# Reshaping a nanobody against a helix-turn-helix protein

A tryptophan, the only one in the target sequence, sits on a helix in the binding site, with an arginine beside it and a tyrosine one turn away. The target is a helix-turn-helix domain-containing protein from Actinomycetes, and the binder is a nanobody.

Target sequence: MTQPNTDAPNANAAPEPPRLFTVTETSERLRVSRWQVYALINRRRLKTIRIGRRRLIAEPDLTALIKELRDEGESL

Starting nanobody: QVQLVESGGGLVQAGDSLRVSCAGSGFTYSFEVMGWFRQAPGKEREFVASIDLDGSTDYADSVRGRFTISRDNAESMMYLQMNSLKPEDTAVYYCAAMSLLGSSIYSWGFKEYWGQGTQVTVSS

Co-folded model of the target and the binder:
């Protein structure tokens, strides 16, 4: 019995990764400056994923931040 | 040790242009993001503009279309060109930057650096 080879393309596409956003896309979704996005990361309010030299934000983490801020009554 | 030093502030009349500069020193290879903030007497410091390492910019609505931020990474310089100045632009302008930390003490963050400020006064 041979093991499946994971290198082959899928007929329907590669496995669906979580949606990832750049700092710029994150700032647009939060409607704040990129400086504020970096500040949120620095204050440990927003997690990031490093892939090579890129710093990305996963959609679940962004959604969690938005919920947290809404619960606090804080504006961005 | 990183230092940010602003220059170019002064007294100008409404409608004038002025360019302020920020020089970085202290062997920082590059700043991830740099920006300008301002504080008028009796008010809280407010965001004016920022520019990322890749050149992407943000502006506060009150200055959009009048102010232009730029940076020269090779010279560790950042600039703010201020056109069509209004008395409401009167403030101390601060240069700020964030650099990625290589220390385990700051595993998630950037080190923030702030200049001492340069006064811009716009008379009517």
């Amino acid at each position: 019995m041979t093991q499946p080879n994971t290198d082959a393309p899928n007929a329907n596409a590669a496995p669906e990764p979580p949606r990832l956003f750049t700092v710029t896309e994150t700032s647009e979704r939060l409607r704040v400056s990129r400086w504020q996005v970096y500040a949120l990361i620095n204050r440990r309010r927003l997690k990031t994923i490093r892939i090579g030299r890129r710093r990305l934000i996963a959609e679940p983490d962004l959604t969690a931040l938005i919920k947290e801020l809404r619960d606090e009554g804080e504006s961005l | 040790q990183v230092q940010l030093v602003e220059s170019g502030g002064g007294l100008v009349q409404a409608g004038d242009s002025l360019r302020v500069s920020c020089a970085g020193s202290g062997f920082t290879y590059s700043f991830e993001v740099m920006g300008w903030f301002r504080q008028a007497p009796g008010k809280e410091r407010e965001f004016v503009a920022s520019i990322d390492l890749d050149g992407s910019t943000d502006y506060a609505d009150s200055v959009r279309g009048r102010f232009t931020i730029s940076r020269d990474n090779a010279e560790s310089m950042m600039y703010l060109q201020m056109n069509s100045l209004k008395p409401e632009d009167t403030a101390v302008y601060y240069c700020a930057a964030m650099s990625l930390l290589g220390s385990s003490i700051y595993s998630w963050g950037f080190k923030e650096y702030w200049g001492q400020g340069t006064q811009v006064t716009v008379s009517s």

Every structure here is modeled, and every verdict on binding is a prediction drawn from those models rather than a measurement. Each round makes substitutions in the template, the best design so far.

At the start, binder residues V33, F37, A96 and M98 surround target W35, while binder D52 and D58 form salt bridges with target R34.

## Round 1: M98Y + F110V

M98Y + F110V leaves predicted binding about the same. In CDR3, Y98 keeps methionine's contacts with target W35, Y38 and A39 and adds N42. V110 trades phenylalanine's contacts with target Y38 and R55 for I41 and N42. Gains and losses may cancel, and the template stays.

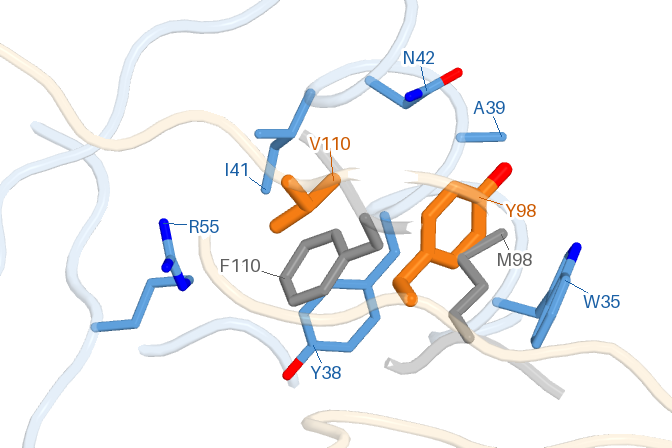
M98Y + F110V, with old side chains in gray, new ones in orange, and target W35, Y38, A39, I41, N42 and R55 in blue. These views use one predicted model apiece and draw its polar contacts as dashes; the text goes by what most predictions agree on, which may be fewer bonds.

## Round 2: G35I + M98V

G35I + M98V gives a poorer predicted binder. G35 in CDR1 grazes target W35, and binder M98 lies against the same ring. The variant cannot be placed reliably, so it is only an inference that branched side chains fit badly around the tryptophan.

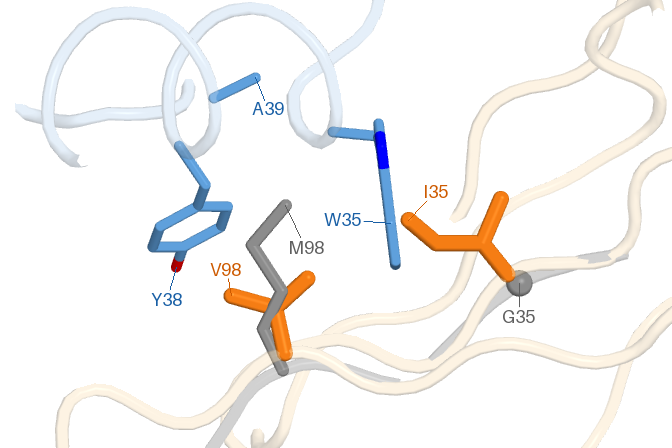
G35I + M98V laid onto the template's pose, near target W35, Y38 and A39.

## Round 3: D52N + A96E

D52N + A96E is predicted to destabilize the complex. Asparagine removes a CDR2 charge that pairs with target R34, and glutamate puts a charge where a small CDR3 alanine meets target W35. Either could hurt, and the variant's position on the target is uncertain.

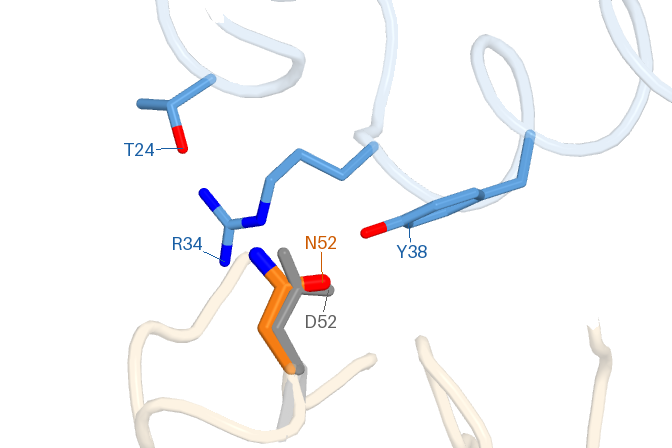
D52N laid onto the template's pose, near target T24, R34 and Y38.

## Round 4: S107G

S107G makes no appreciable difference to predicted binding. This CDR3 serine has no lasting contact, and glycine only brushes target R44. A salt bridge appears between binder E112 and target R43 without evident benefit, and serine is retained.

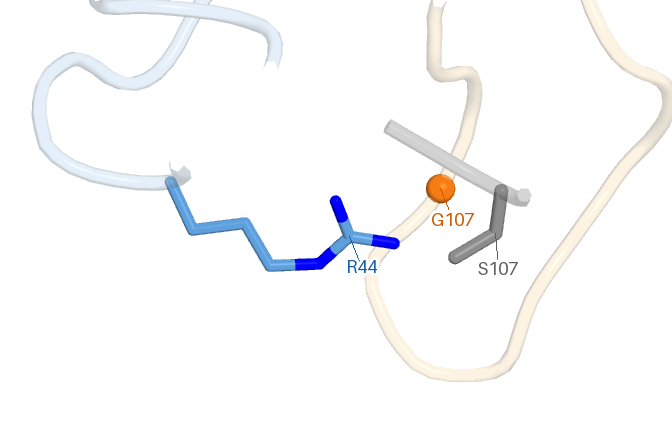
S107G beside target R44.

## Round 5: D52I + L100Y

With D52I + L100Y, the nanobody is a poorer predicted binder. Isoleucine cannot make the salt bridge to target R34, and tyrosine enlarges a CDR3 residue that skims target R50 and R55. No dependable pose emerges. Losing the D52 charge is common to this round and round 3, though neither isolates it.

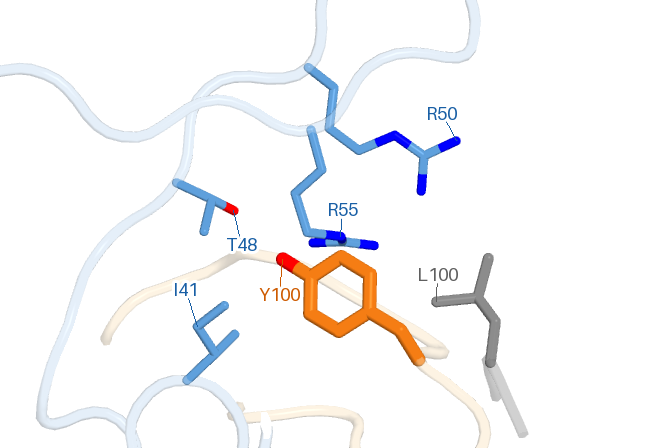
L100Y laid onto the template's pose, near target I41, T48, R50 and R55.

## Round 6: T57W

T57W is predicted to be neutral and is not kept. Both residues hydrogen-bond to target R34 through the CDR2 backbone, which probably explains why a much larger side chain matters so little.

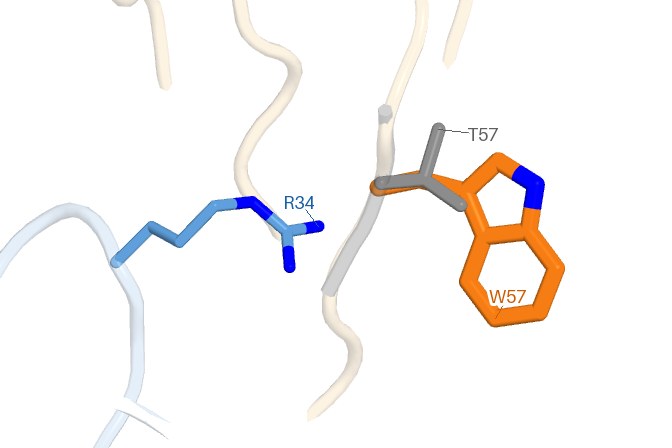
T57W beside target R34.

## Round 7: S56N + W108G

S56N + W108G is predicted to stabilize the complex and becomes the template. In CDR2, N56 rests against target R34, which serine hardly reaches. In CDR3, glycine gives up most of tryptophan's contact with target R44. The gain could come from the closer CDR2 contact, a freer CDR3 backbone, or both.

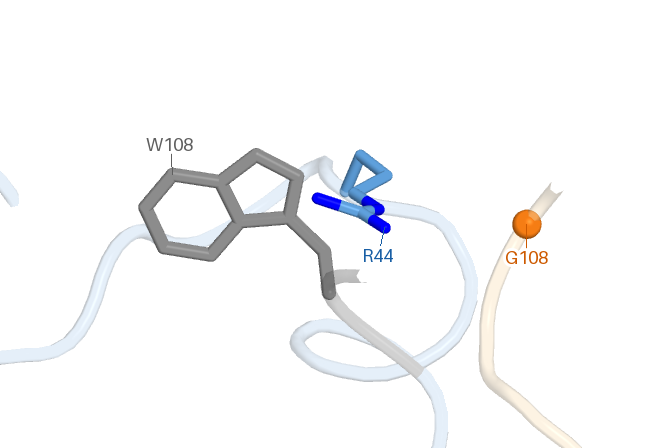
W108G near target R44, with the old binder laid onto the new pose.

## Round 8: V33L

V33L yields a far poorer predicted binder. This CDR1 position touches target W35 and Y38 before and after, so the contacts alone do not explain the drop. Leucine branches farther from the backbone than valine and may fit the two rings less well.

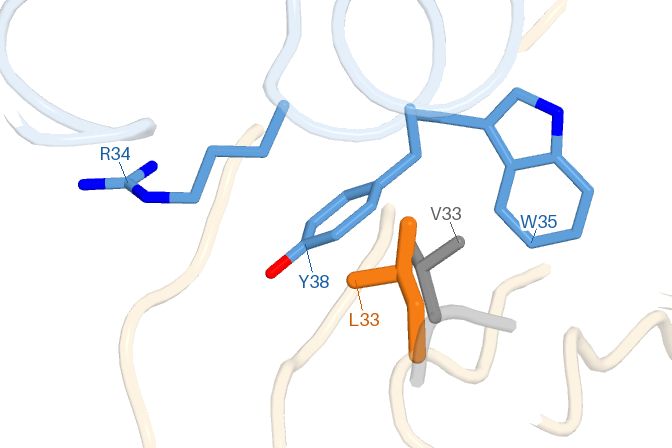
V33L with target R34, W35 and Y38.

## Round 9: M98Y + F110V

On the current template, M98Y + F110V makes a better predicted binder, and both substitutions are carried forward. Y98 again adds target N42, and binder F47 and S50 close against target W35. V110 keeps the contacts F110 now has with target I41 and N42, adding Y38 and a backbone hydrogen bond to N42.

The same pair is neutral in round 1, so its value depends on S56N + W108G. The nearby glycine may let CDR3 settle differently.

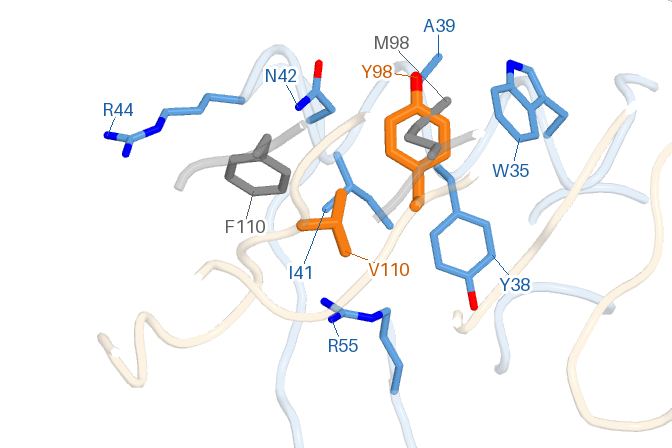
M98Y + F110V with target W35, Y38, A39, I41, N42, R44 and R55.

## Round 10: Y98I + L100W

Y98I + L100W is predicted to destabilize the complex severely. Isoleucine loses target A39 and N42, and binder F47 and S50 come away from target W35. W100 reaches target R55 as well as R50. Thinner coverage of the helix and excess bulk at position 100 are both plausible causes.

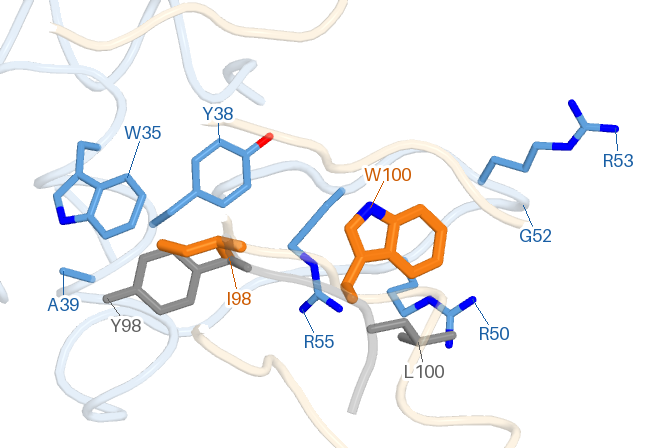
Y98I + L100W with target W35, Y38, A39, R50, R53 and R55.

## Round 11: V33I + S50A

Predicted binding holds level with V33I + S50A, so the template stands. I33 keeps target W35 and Y38 and adds R34, while A50 in CDR2 largely withdraws from target W35. Isoleucine shares valine's branch next to the backbone, which may be why it is tolerated where leucine is not.

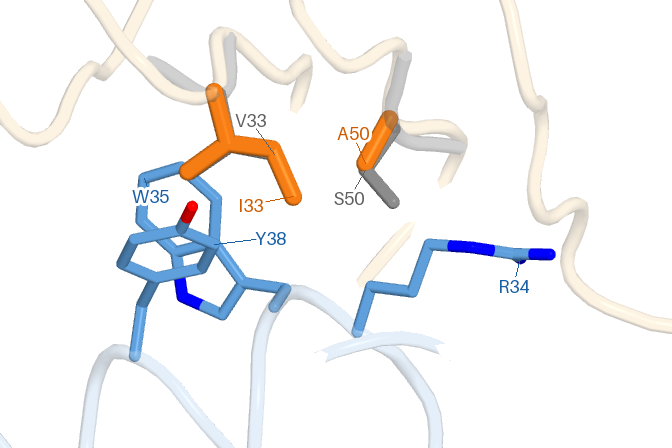
V33I + S50A with target R34, W35 and Y38.

## Round 12: Y98F + G109I

Y98F + G109I produces a much poorer predicted binder. F98 touches the same residues as tyrosine. I109 meets target R44 but loses glycine's backbone hydrogen bond to target R55, and binder G108 loses its bond to target T48. This suggests a disturbed CDR3 backbone, though the pair does not separate the causes.

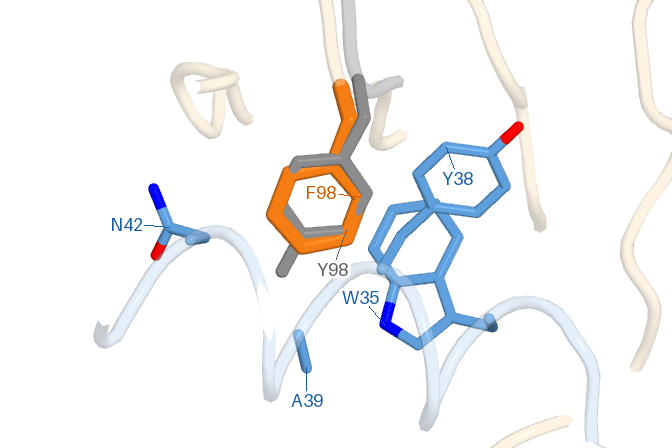
Y98F with target W35, Y38, A39 and N42.

## Round 13: Y98M + G108W

Y98M + G108W restores two starting residues and is predicted to destabilize the complex greatly. Methionine reaches the same partners as tyrosine, although binder F47 and S50 lose target W35. W108 forfeits the backbone hydrogen bonds that glycine now makes to target T48 and R55. Glycine can adopt backbone angles that other residues resist, and these bonds may require them.

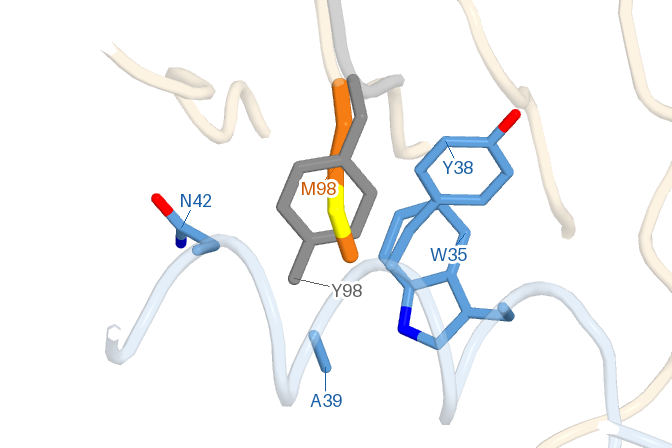
Y98M with target W35, Y38, A39 and N42.

## Round 14: S107G

S107G again leaves predicted binding essentially unchanged and is not adopted. Only a glancing contact with target T48 disappears, so this CDR3 position seems peripheral.

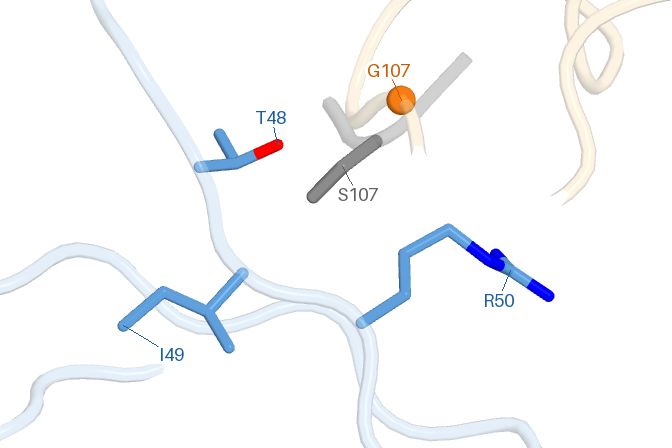
S107G near target T48, I49 and R50.

## Round 15: D58Q + Y98M

The D58Q + Y98M variant is a far poorer predicted binder, with no trustworthy pose. In the template, D58 of CDR2 touches target S33 and holds target R34 by both a salt bridge and a hydrogen bond to its backbone. Glutamine is longer and uncharged, which could undo this arrangement, but Y98M may share the blame.

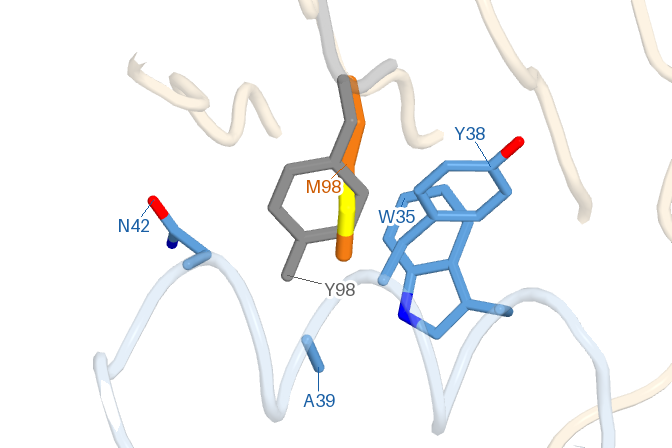
Y98M with target W35, Y38, A39 and N42.

## Round 16: D58Y

D58Y alone is predicted to destabilize the complex sharply. The variant cannot be positioned with confidence, but the loss belongs to this one substitution. A bulky neutral ring presumably cannot replace a short carboxylate that engages both the charge and the backbone of target R34.

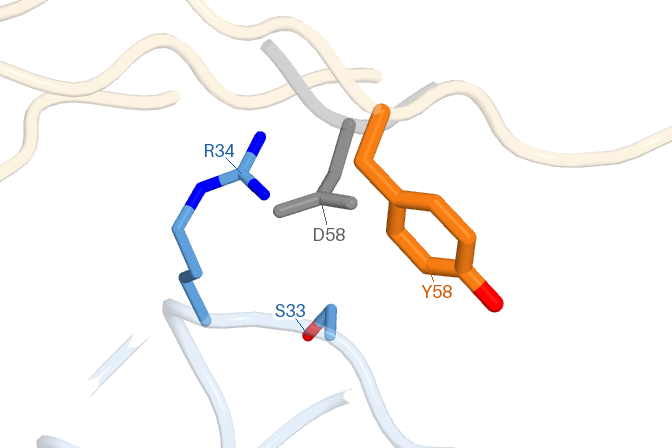
D58Y with target S33 and R34.

## Round 17: L100P

L100P gives a better predicted binder and joins the template. Proline keeps leucine's contact with target R50, and binder E32 gains a hydrogen bond to target Y38. Meanwhile, binder Y106 loses target R44, and binder V110 loses its backbone bond to target N42. These mixed changes do not clearly explain the gain, but proline may stiffen CDR3 in a useful shape.

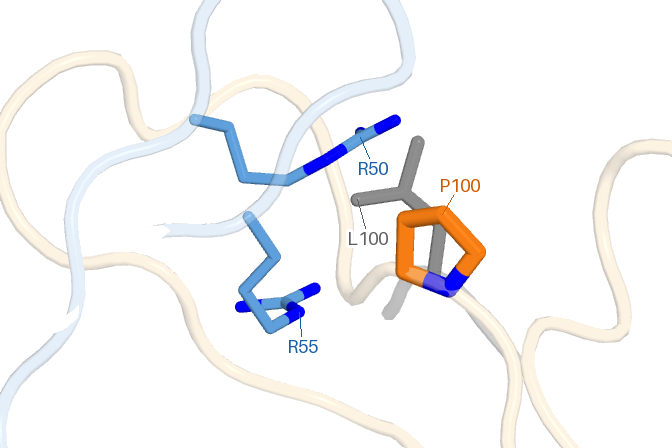
L100P with target R50 and R55.

## Round 18: V33Y + D58Y

V33Y + D58Y makes the nanobody a much poorer predicted binder. Both tyrosines touch target R34, but its salt bridges to binder positions 52 and 58 vanish, as does the hydrogen bond from D58. Binder F47 and S50 also lose target W35. Since D58Y is damaging alone, the effect of V33Y remains unknown.

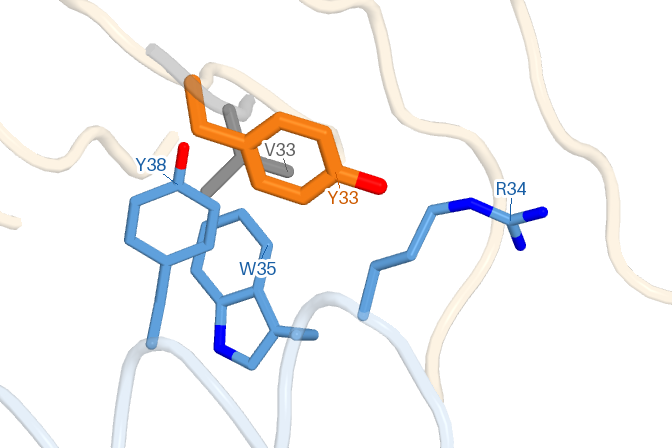
V33Y with target R34, W35 and Y38.

## Round 19: Y98F + S99A

Y98F + S99A roughly matches the template in predicted binding and is not kept. F98 preserves the contacts with target W35, Y38, A39 and N42, and binder position 99 has no steady partner either way. The tyrosine hydroxyl looks dispensable, which points to G109I as the likelier cause of the loss in round 12.

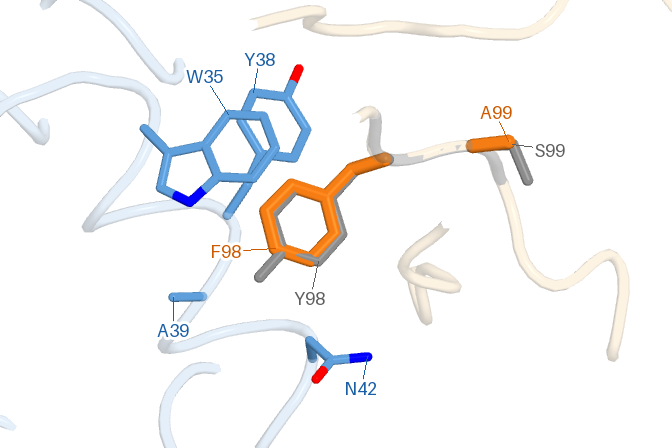
Y98F + S99A with target W35, Y38, A39 and N42.

## The final design: S56N + M98Y + L100P + W108G + F110V

The template from round 17 is the best design overall and a far better predicted binder than the start, with a confidently modeled interface.

Final nanobody: QVQLVESGGGLVQAGDSLRVSCAGSGFTYSFEVMGWFRQAPGKEREFVASIDLDGNTDYADSVRGRFTISRDNAESMMYLQMNSLKPEDTAVYYCAAYSPLGSSIYSGGVKEYWGQGTQVTVSS

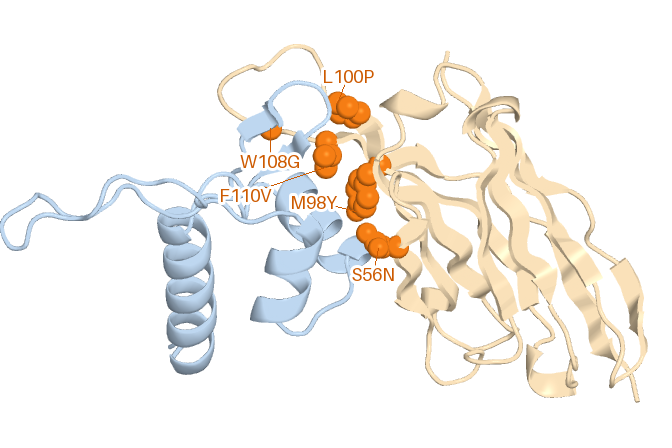
The final complex, with the target in pale blue, the binder in pale orange, and side chains that differ from the start as orange spheres.

## What this target wants from a binder

The predictions favor acidic side chains facing target R34. The evidence is strongest for binder D58 and suggestive for D52, with N56 and the backbone of T57 completing the contact. Binder E32 likewise pairs with target R50 and R55, though it is never varied.

Around target W35, they favor a close-fitting pocket of binder V33, F37, F47, S50, A96 and Y98. Position 33, which also meets target Y38, suits valine or isoleucine. Position 98 suits an aromatic ring that extends along the helix to target N42.

Farther along CDR3, backbone shape appears to matter more than bulk. The favored loop has proline at 100, glycines at 108 and 109 that together hydrogen-bond to target T48 and R55, and valine at 110 against target Y38, I41 and N42. Binder positions 57, 99 and 107 tolerate the substitutions tried without predicted gain.

The clearest things to avoid in the binder are tyrosine at 58 and leucine at 33. On the weaker evidence of paired substitutions, the predictions also disfavor neutralizing D52 or D58, putting bulk at 35 or charge at 96, placing valine or isoleucine at 98, and replacing G108 or G109 with large side chains.